# A minibinder on the surface of Peptidase E

The starting design was a 63-residue minibinder that laid two helices against Peptidase E from an unclassified member of the Flavobacteriaceae.

Target sequence: MSLTNFIFLFIVQLAINDSPNHEFYLSTTSVDFILDKNEIQITSQFFVDDIESLIKFQTPNTTLIFEGDQGEDTDLILRDFIHKNFKISINKKMQQIKYLGYELKGDLLVVYYETKFSNSEVFDIEVFNSFLVNFIESQKNIVHLKFKNLKKSFLLNSSNKTFQYSLEK

Starting binder: MSDDEMDDMMVEMLMDPLDAGDDEGIAELIKLIIEFRRSGGADEAVRQSLIALREELKRKYAQ

A model of the two together, with the target as the first chain:
């Protein structure tokens, strides 16, 4: 390999590494009311590298490990992340969130959690979602609400972290 | 289309398929969003595929 070819290969590698990166910051959360069980089943999807970046920023000595015996430490980190950043109130009553687990689906980290609600008729739903908004100013968080025949999506962000939806009697 | 406009478009494109329960449309869109993100928004073919999918979704949900 000539010296010229070596320099050319090196320059091509640098150009690839210097390509502008546009960062698209999104999470999605499905909020599914399972009325015959009085449960709300909640699933959030994140880009896994956004969550890894947050943890590295907040606790540089902590590494998320998604496989093997270290999965329990990752569960504790994700549970605390969910509990800090996601709240749901039914009829003005804040519900207790139960973390269930996670899985990796390619580039996505999928987190499962749930809550219970009383057997009373639901007339007000309020959701707070602050996922990543203090780490990423441009973060967009979609919440998809499923209640009976209602299927409705809400866009939340650093300036608007809460939605409320009134069900007519 | 600017990067900020692409971001807003991708967010808006998710709303109708989510509200309709269109699992196939959501999966196709998420796949393209992942590809967009992997390239840092630099892959023109992915950008055009997202724009084409937007036009398809507009037709599908215009009633």
């Amino acid at each position: 390999m000539s010296l010229t070819n070596f320099i050319f290969l090196f320059i091509v590698q640098l150009a690839i590494n210097d390509s502008p990166n546009h960062e698209f910051y999104l999470s999605t959360t499905s909020v599914d009311f399972i009325l015959d069980k009085n449960e709300i089943q909640i699933t959030s999807q994140f880009f896994v590298d956004d969550i890894e970046s947050l943890i590295k920023f907040q606790t540089p000595n902590t590494t998320l490990i998604f496989e093997g015996d270290q999965g329990e430490d990752t569960d504790l980190i994700l549970r605390d992340f969910i509990h800090k950043n996601f709240k749901i109130s039914i009829n003005k009553k804040m519900q207790q969130i139960k973390y269930l687990g996670y899985e990796l689906k390619g580039d996505l980290l999928v987190v499962y959690y749930e809550t219970k609600f009383s057997n009373s008729e639901v007339f007000d739903i309020e959701v707070f979602n602050s996922f990543l908004v203090n780490f990423i100013e441009s973060q967009k968080n979609i919440v998809h609400l499923k209640f009976k025949n209602l299927k409705k999506s809400f866009l939340l962000n650093s300036s608007n972290k809460t939605f409320q939806y009134s069900l007519e009697k | 289309m600017s990067d900020d406009e692409m971001d807003d478009m991708m967010v808006e494109m998710l709303m109708d398929p989510l509200d309709a329960g269109d699992d196939e449309g959501i999966a196709e869109l998420i796949k393209l969003i992942i590809e967009f993100r992997r390239s840092g928004g630099a892959d023109e073919a992915v950008r055009q595929s997202l724009i084409a999918l937007r036009e398809e979704l507009k037709r599908k949900y215009a009633q």

Helix 1 ran from the target's His22 and Phe24 across to the strands bearing Ile142, His144 and Ser153. Helix 2 also covered target Phe24, and its arginines met the target's Asp49, Asp50 and Asp107. All structures and binding outcomes here were computed, with no measurements behind them. Each design was compared with the best so far, called the working design.

## Helix 1 and the target strands

V11I, L18A, G21W and A42L together were likely to be very detrimental to binding. The binder shifted, Ile11 lost valine's contact with target Leu155, and Ala18 gave up both packing and a backbone hydrogen bond at target His144. Trp21 reached that histidine instead, apparently without compensating.

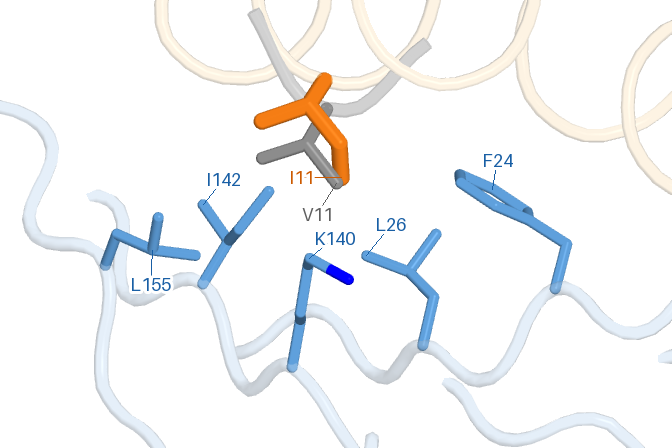
V11I near target Phe24, Lys140 and Leu155, with the old side chain gray, the new one orange and target residues blue. In every panel, a dashed line is a polar contact in that particular model; the text follows the consensus of the predictions, so the two can differ.

## Helix 2, its loop and the target's His22

If tested, I34V with R37Q should come out far behind the working design. Binder Arg37 had formed salt bridges with target Asp49 and Asp50. Neutral glutamine kept the hydrogen bond to the target's Phe24 backbone but could not replace that charge pairing. In the shifted pose, Val34 had also left target Asp107 and Leu108 for Phe47.

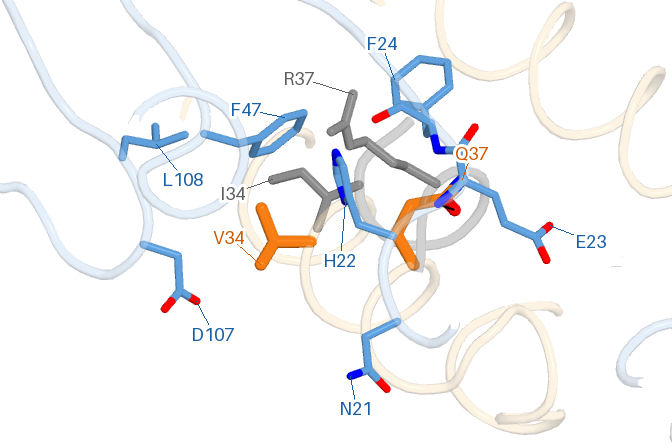
R37Q and I34V with target Phe24, Phe47, Asp107 and Leu108.

For D7F, I30P, F36Y and G40Y, predicted affinity declined sharply. The binder could not be placed reliably, so its contacts offered no explanation. Proline lacks a backbone NH and may have disrupted helix 2, though any of the edits could have contributed.

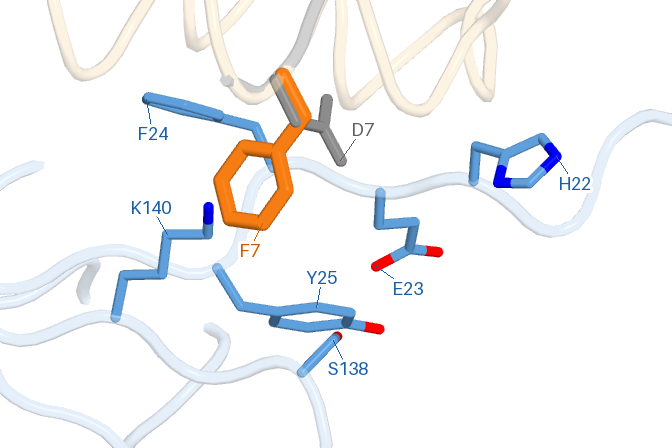
D7F near target His22, Phe24 and Lys140.

G41E with A42S was expected to harm binding severely. Binder Gly41 had only grazed target His22, and neither Ala42 nor Ser42 held a contact, yet the binder adopted a different pose. Glycine permits unusual backbone angles, so the loop after helix 2 may have needed it for shape.

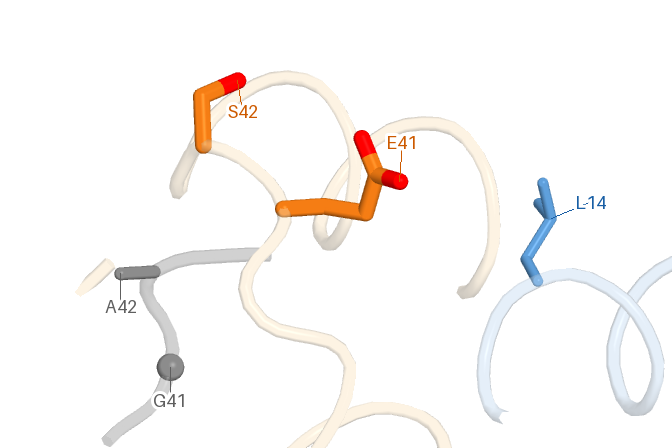
G41E and A42S near target Leu14, with the old binder overlaid on the new pose.

D3P with R37K should likewise trail far behind in a binding test. Pro3 lost the packing on target His22. Lys37 retained a positive charge but made neither salt bridge, suggesting that arginine's longer reach and branched hydrogen-bonding tip mattered.

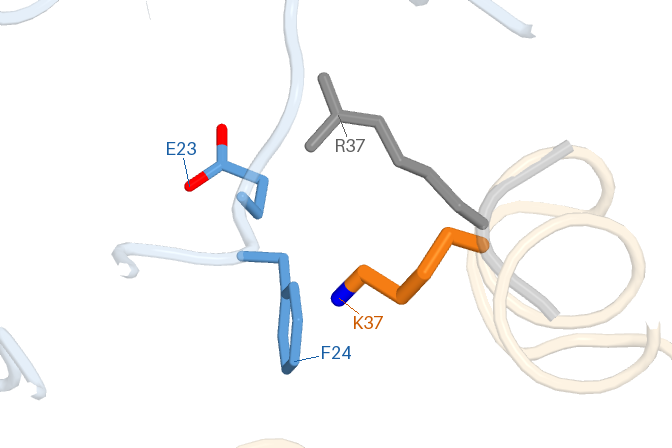
R37K near target Glu23 and Phe24, with the old binder overlaid on the new pose.

F36Y and G41D brought a steep drop in modelled affinity. Tyr36 stayed on target Phe24 but left His22, and binder Gly40 lost its backbone hydrogen bond to that histidine. Again, replacing Gly41 accompanied a disturbed loop contact.

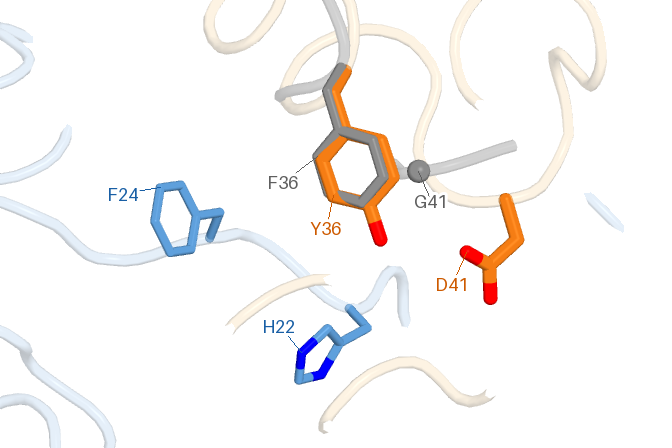
F36Y and G41D with target His22 and Phe24.

R37K with G40R was likely to be strongly unfavorable. Lys37 packed on target Phe24 but again missed the aspartates, while Arg40 lost the glycine's backbone bond to target His22. Extra positive charge nearby did not restore the salt bridges.

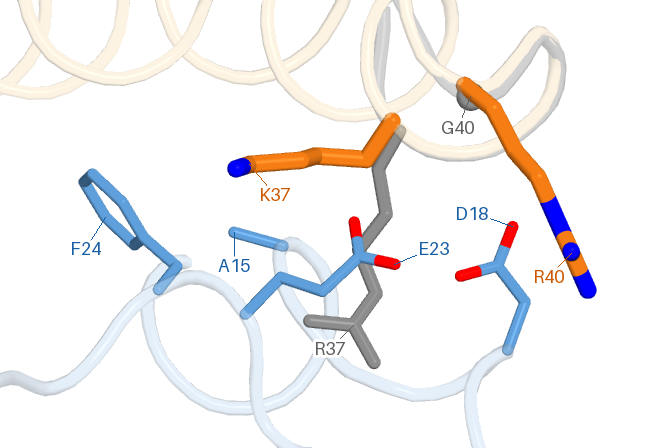
R37K and G40R near target Glu23 and Phe24, with the old binder overlaid on the new pose.

## The ends of helix 1 and the face of helix 2

D7W, M15Q, D19W and R38Y should, if tested, finish far behind. Trp7 packed on target His22, Glu23 and Phe24 but lost aspartate's hydrogen bond. Polar Gln15 kept only target Leu155 from methionine's broad contact patch, Trp19 lost the bonds to target Ser153, and Tyr38 could not form a salt bridge with target Asp107. A new bridge from binder Asp23 to target Lys146 was apparently too little recompense.

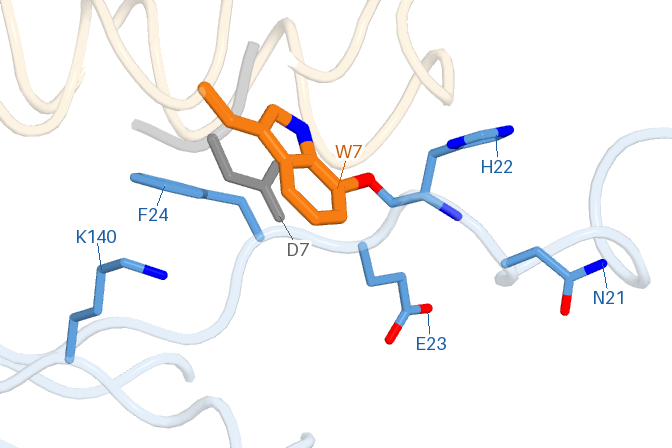
D7W with target His22, Glu23 and Phe24.

Predicted affinity fell steeply with D3N, L18M, A20V and R37I. No dependable pose emerged. Isoleucine could not pair with the target's aspartates as Arg37 had, a plausible but unconfirmed cause.

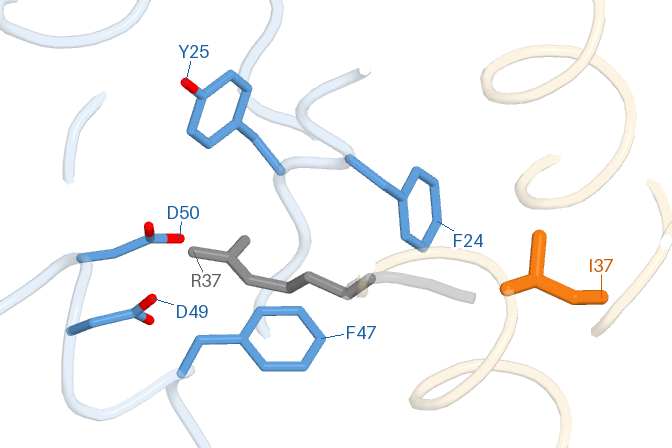
R37I near target Phe47, Asp49 and Asp50, with the variant overlaid on the earlier pose.

L18S, D19Y, I33Y and I34K were likely to be about neutral for binding. As the pose shifted, Tyr19 took over packing on target His144 from position 18, and the backbones of binder Leu14 and Met15 bonded to target His144 and Ser153, respectively. Tyr33 stayed on target Phe24, and Lys34 lay against target Phe47. New contacts seemed to balance lost ones, and the starting sequence remained the working design.

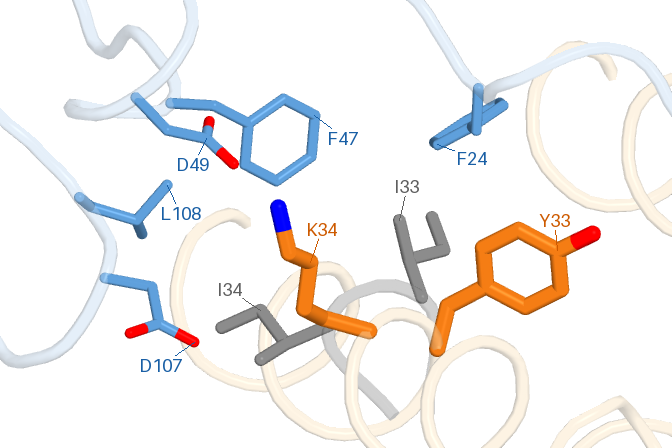
I34K and I33Y with target Phe24, Phe47, Asp107 and Leu108.

If tested, D3N with I30Q should come out ahead. Binder Ile30 had scarcely reached target Leu108, whereas the longer glutamine packed on it and hydrogen-bonded to target Gln45. Asn3 packed on target His22 as aspartate had, making position 30 the likelier source of the gain. Both edits entered the working design.

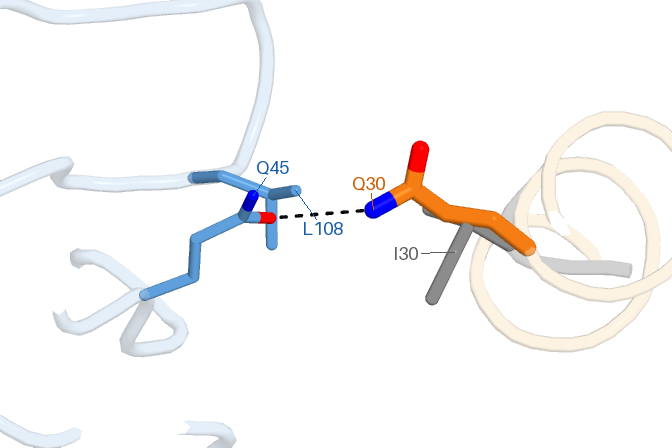
I30Q with target Gln45 and Leu108.

N3L, D7Y, D19K and R38A gave a large decline in predicted affinity. Leu3 still touched target His22, but Tyr7 lost the hydrogen bond there, and Ala38 removed the salt bridge to target Asp107. Lys19 abandoned target Ser153 and lay against target Lys151, where like charges may have repelled.

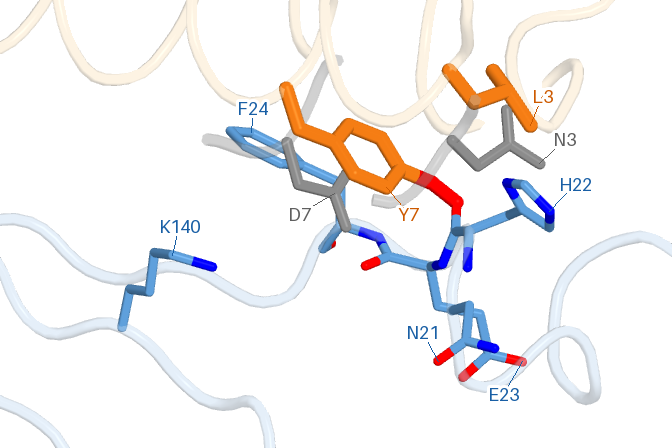
D7Y and N3L with target His22, Glu23 and Phe24.

## The target's His144–Ser153 edge

N3D with D19E was expected to leave binding about unchanged. Asp3 still packed on target His22. Glu19 kept the negative charge, the packing on target Lys152 and the bond to the target's Ser153 backbone, losing only the other bond to that serine. The pair was not carried forward.

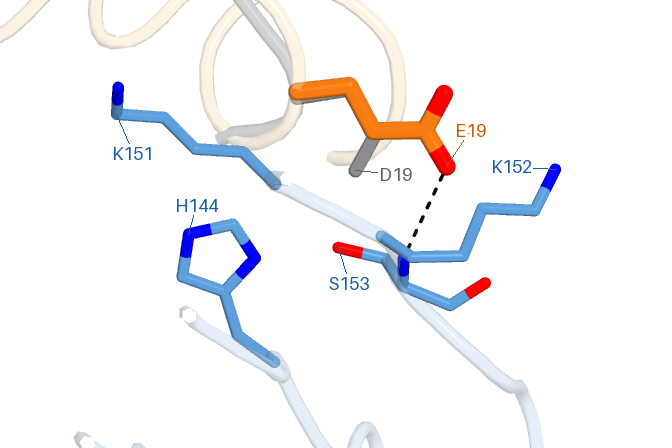
D19E with target Lys152 and Ser153.

L18H with I33R should test far behind the working design. His18 touched more of the target and bonded to its Ser153, but lost the backbone bond to its His144. Arg33 only brushed target Phe24, where isoleucine had packed. Placing a charge on this largely hydrophobic patch may have been costly.

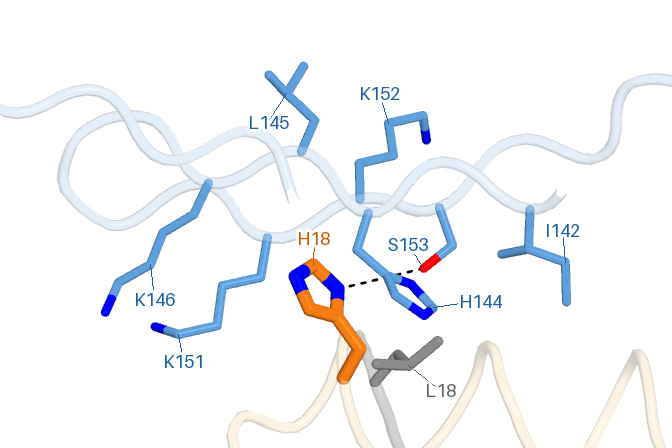
L18H with target His144, Lys151, Lys152 and Ser153.

## Across both helices

Modelled affinity dropped sharply for R37Y with A42I, and the binder's placement was uncertain. In the working design, Arg37 had bridged target Glu23 and Asp50, while Ala42 made no lasting contact. Losing the charge therefore seemed the likelier cause.

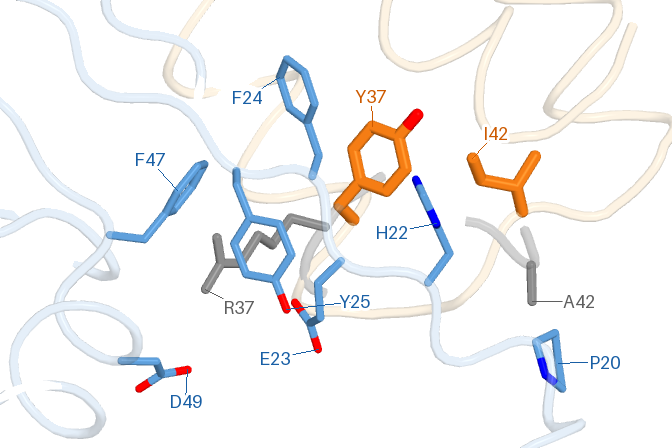
R37Y and A42I near target Glu23, Phe24 and Asp49, with the variant overlaid on the earlier pose.

N3T with D19Q was likely to weaken binding greatly. Thr3 stayed on target His22, but Gln19 held no contact, and binder Leu18 came away from target His144. Since similarly sized glutamate had held on, charge probably helped this arrangement beside the target's lysines, although tyrosine had managed without it in a shifted pose.

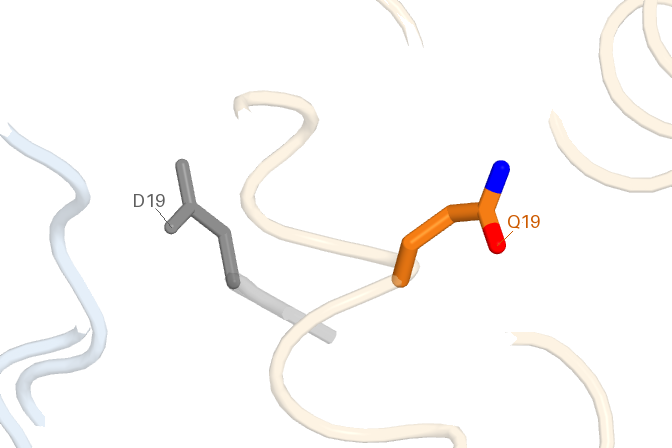
D19Q, with the old binder overlaid on the new pose and no target residue close enough to draw.

If tested, D7G, D19E, Q30M and F36Y should come out ahead. Met30 traded the bond to target Gln45 for hydrophobic packing on both Phe47 and Leu108. Glu19 held the target's Ser153 backbone, Tyr36 packed on target Glu23 and Phe24, and binder Arg37 gained a backbone bond to target His22. Gly7 surrendered aspartate's hydrogen bond, which was evidently dispensable here. No single edit could be credited, and all four joined the working design.

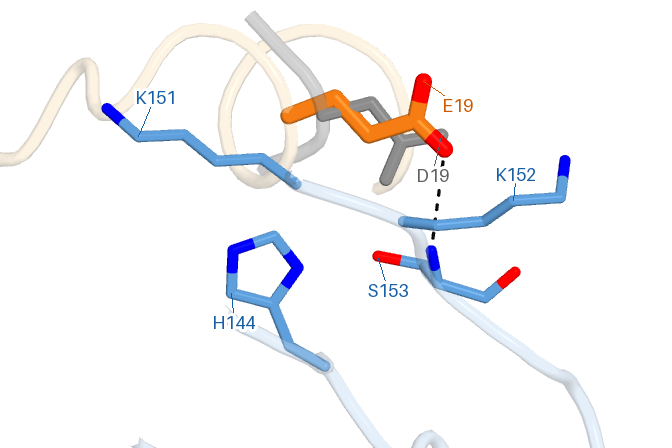
D19E with target His144, Lys152 and Ser153.

M15Y, I33V, R37D and G40N produced a large predicted loss of affinity. Without a trustworthy pose, the cause remained uncertain. Asp37 would have faced the target's Asp49 and Asp50 with a like charge, while the edits at 15 and 33 altered side chains that had packed on target Ile142 and Phe24.

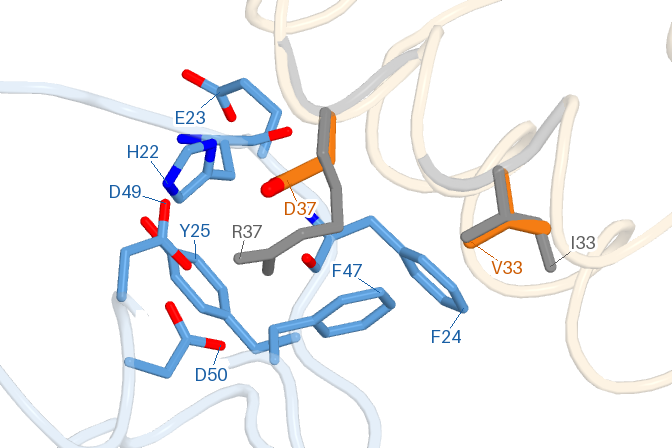
R37D and I33V near target Phe24, Asp49 and Asp50, with the variant overlaid on the earlier pose.

## The whole interface

The best design carried D3N, D7G, D19E, I30M and F36Y. It was predicted to bind better than the start, with a confidently modelled interface.

Final binder: MSNDEMGDMMVEMLMDPLEAGDDEGIAELMKLIIEYRRSGGADEAVRQSLIALREELKRKYAQ

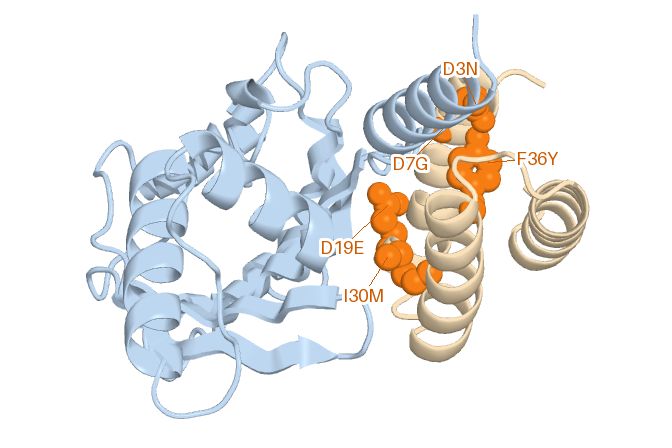
The final complex, with the target pale blue, the binder pale orange and side chains that differ from the start as orange spheres.

The predictions favored a hydrophobic center, with binder Met10, Val11, Ile33 and an aromatic residue at 36 around target Phe24, and Leu14 and Met15 on target Ile142. At binder position 30, they favored a long, flexible side chain reaching target Leu108.

Around that center, they favored binder Arg37 against target Asp49 and Asp50, and Arg38 against target Asp107. Every design replacing Arg37 fared far worse, even with lysine, though each carried other edits. Binder Leu18 suited target His144, and an acidic residue at 19 suited target Lys152 and Ser153, although a shifted pose offered a comparable alternative.

The changes to avoid, judging from these combined edits, were losing either arginine, placing a bulky aromatic at binder position 7, and replacing the loop's Gly40 or Gly41.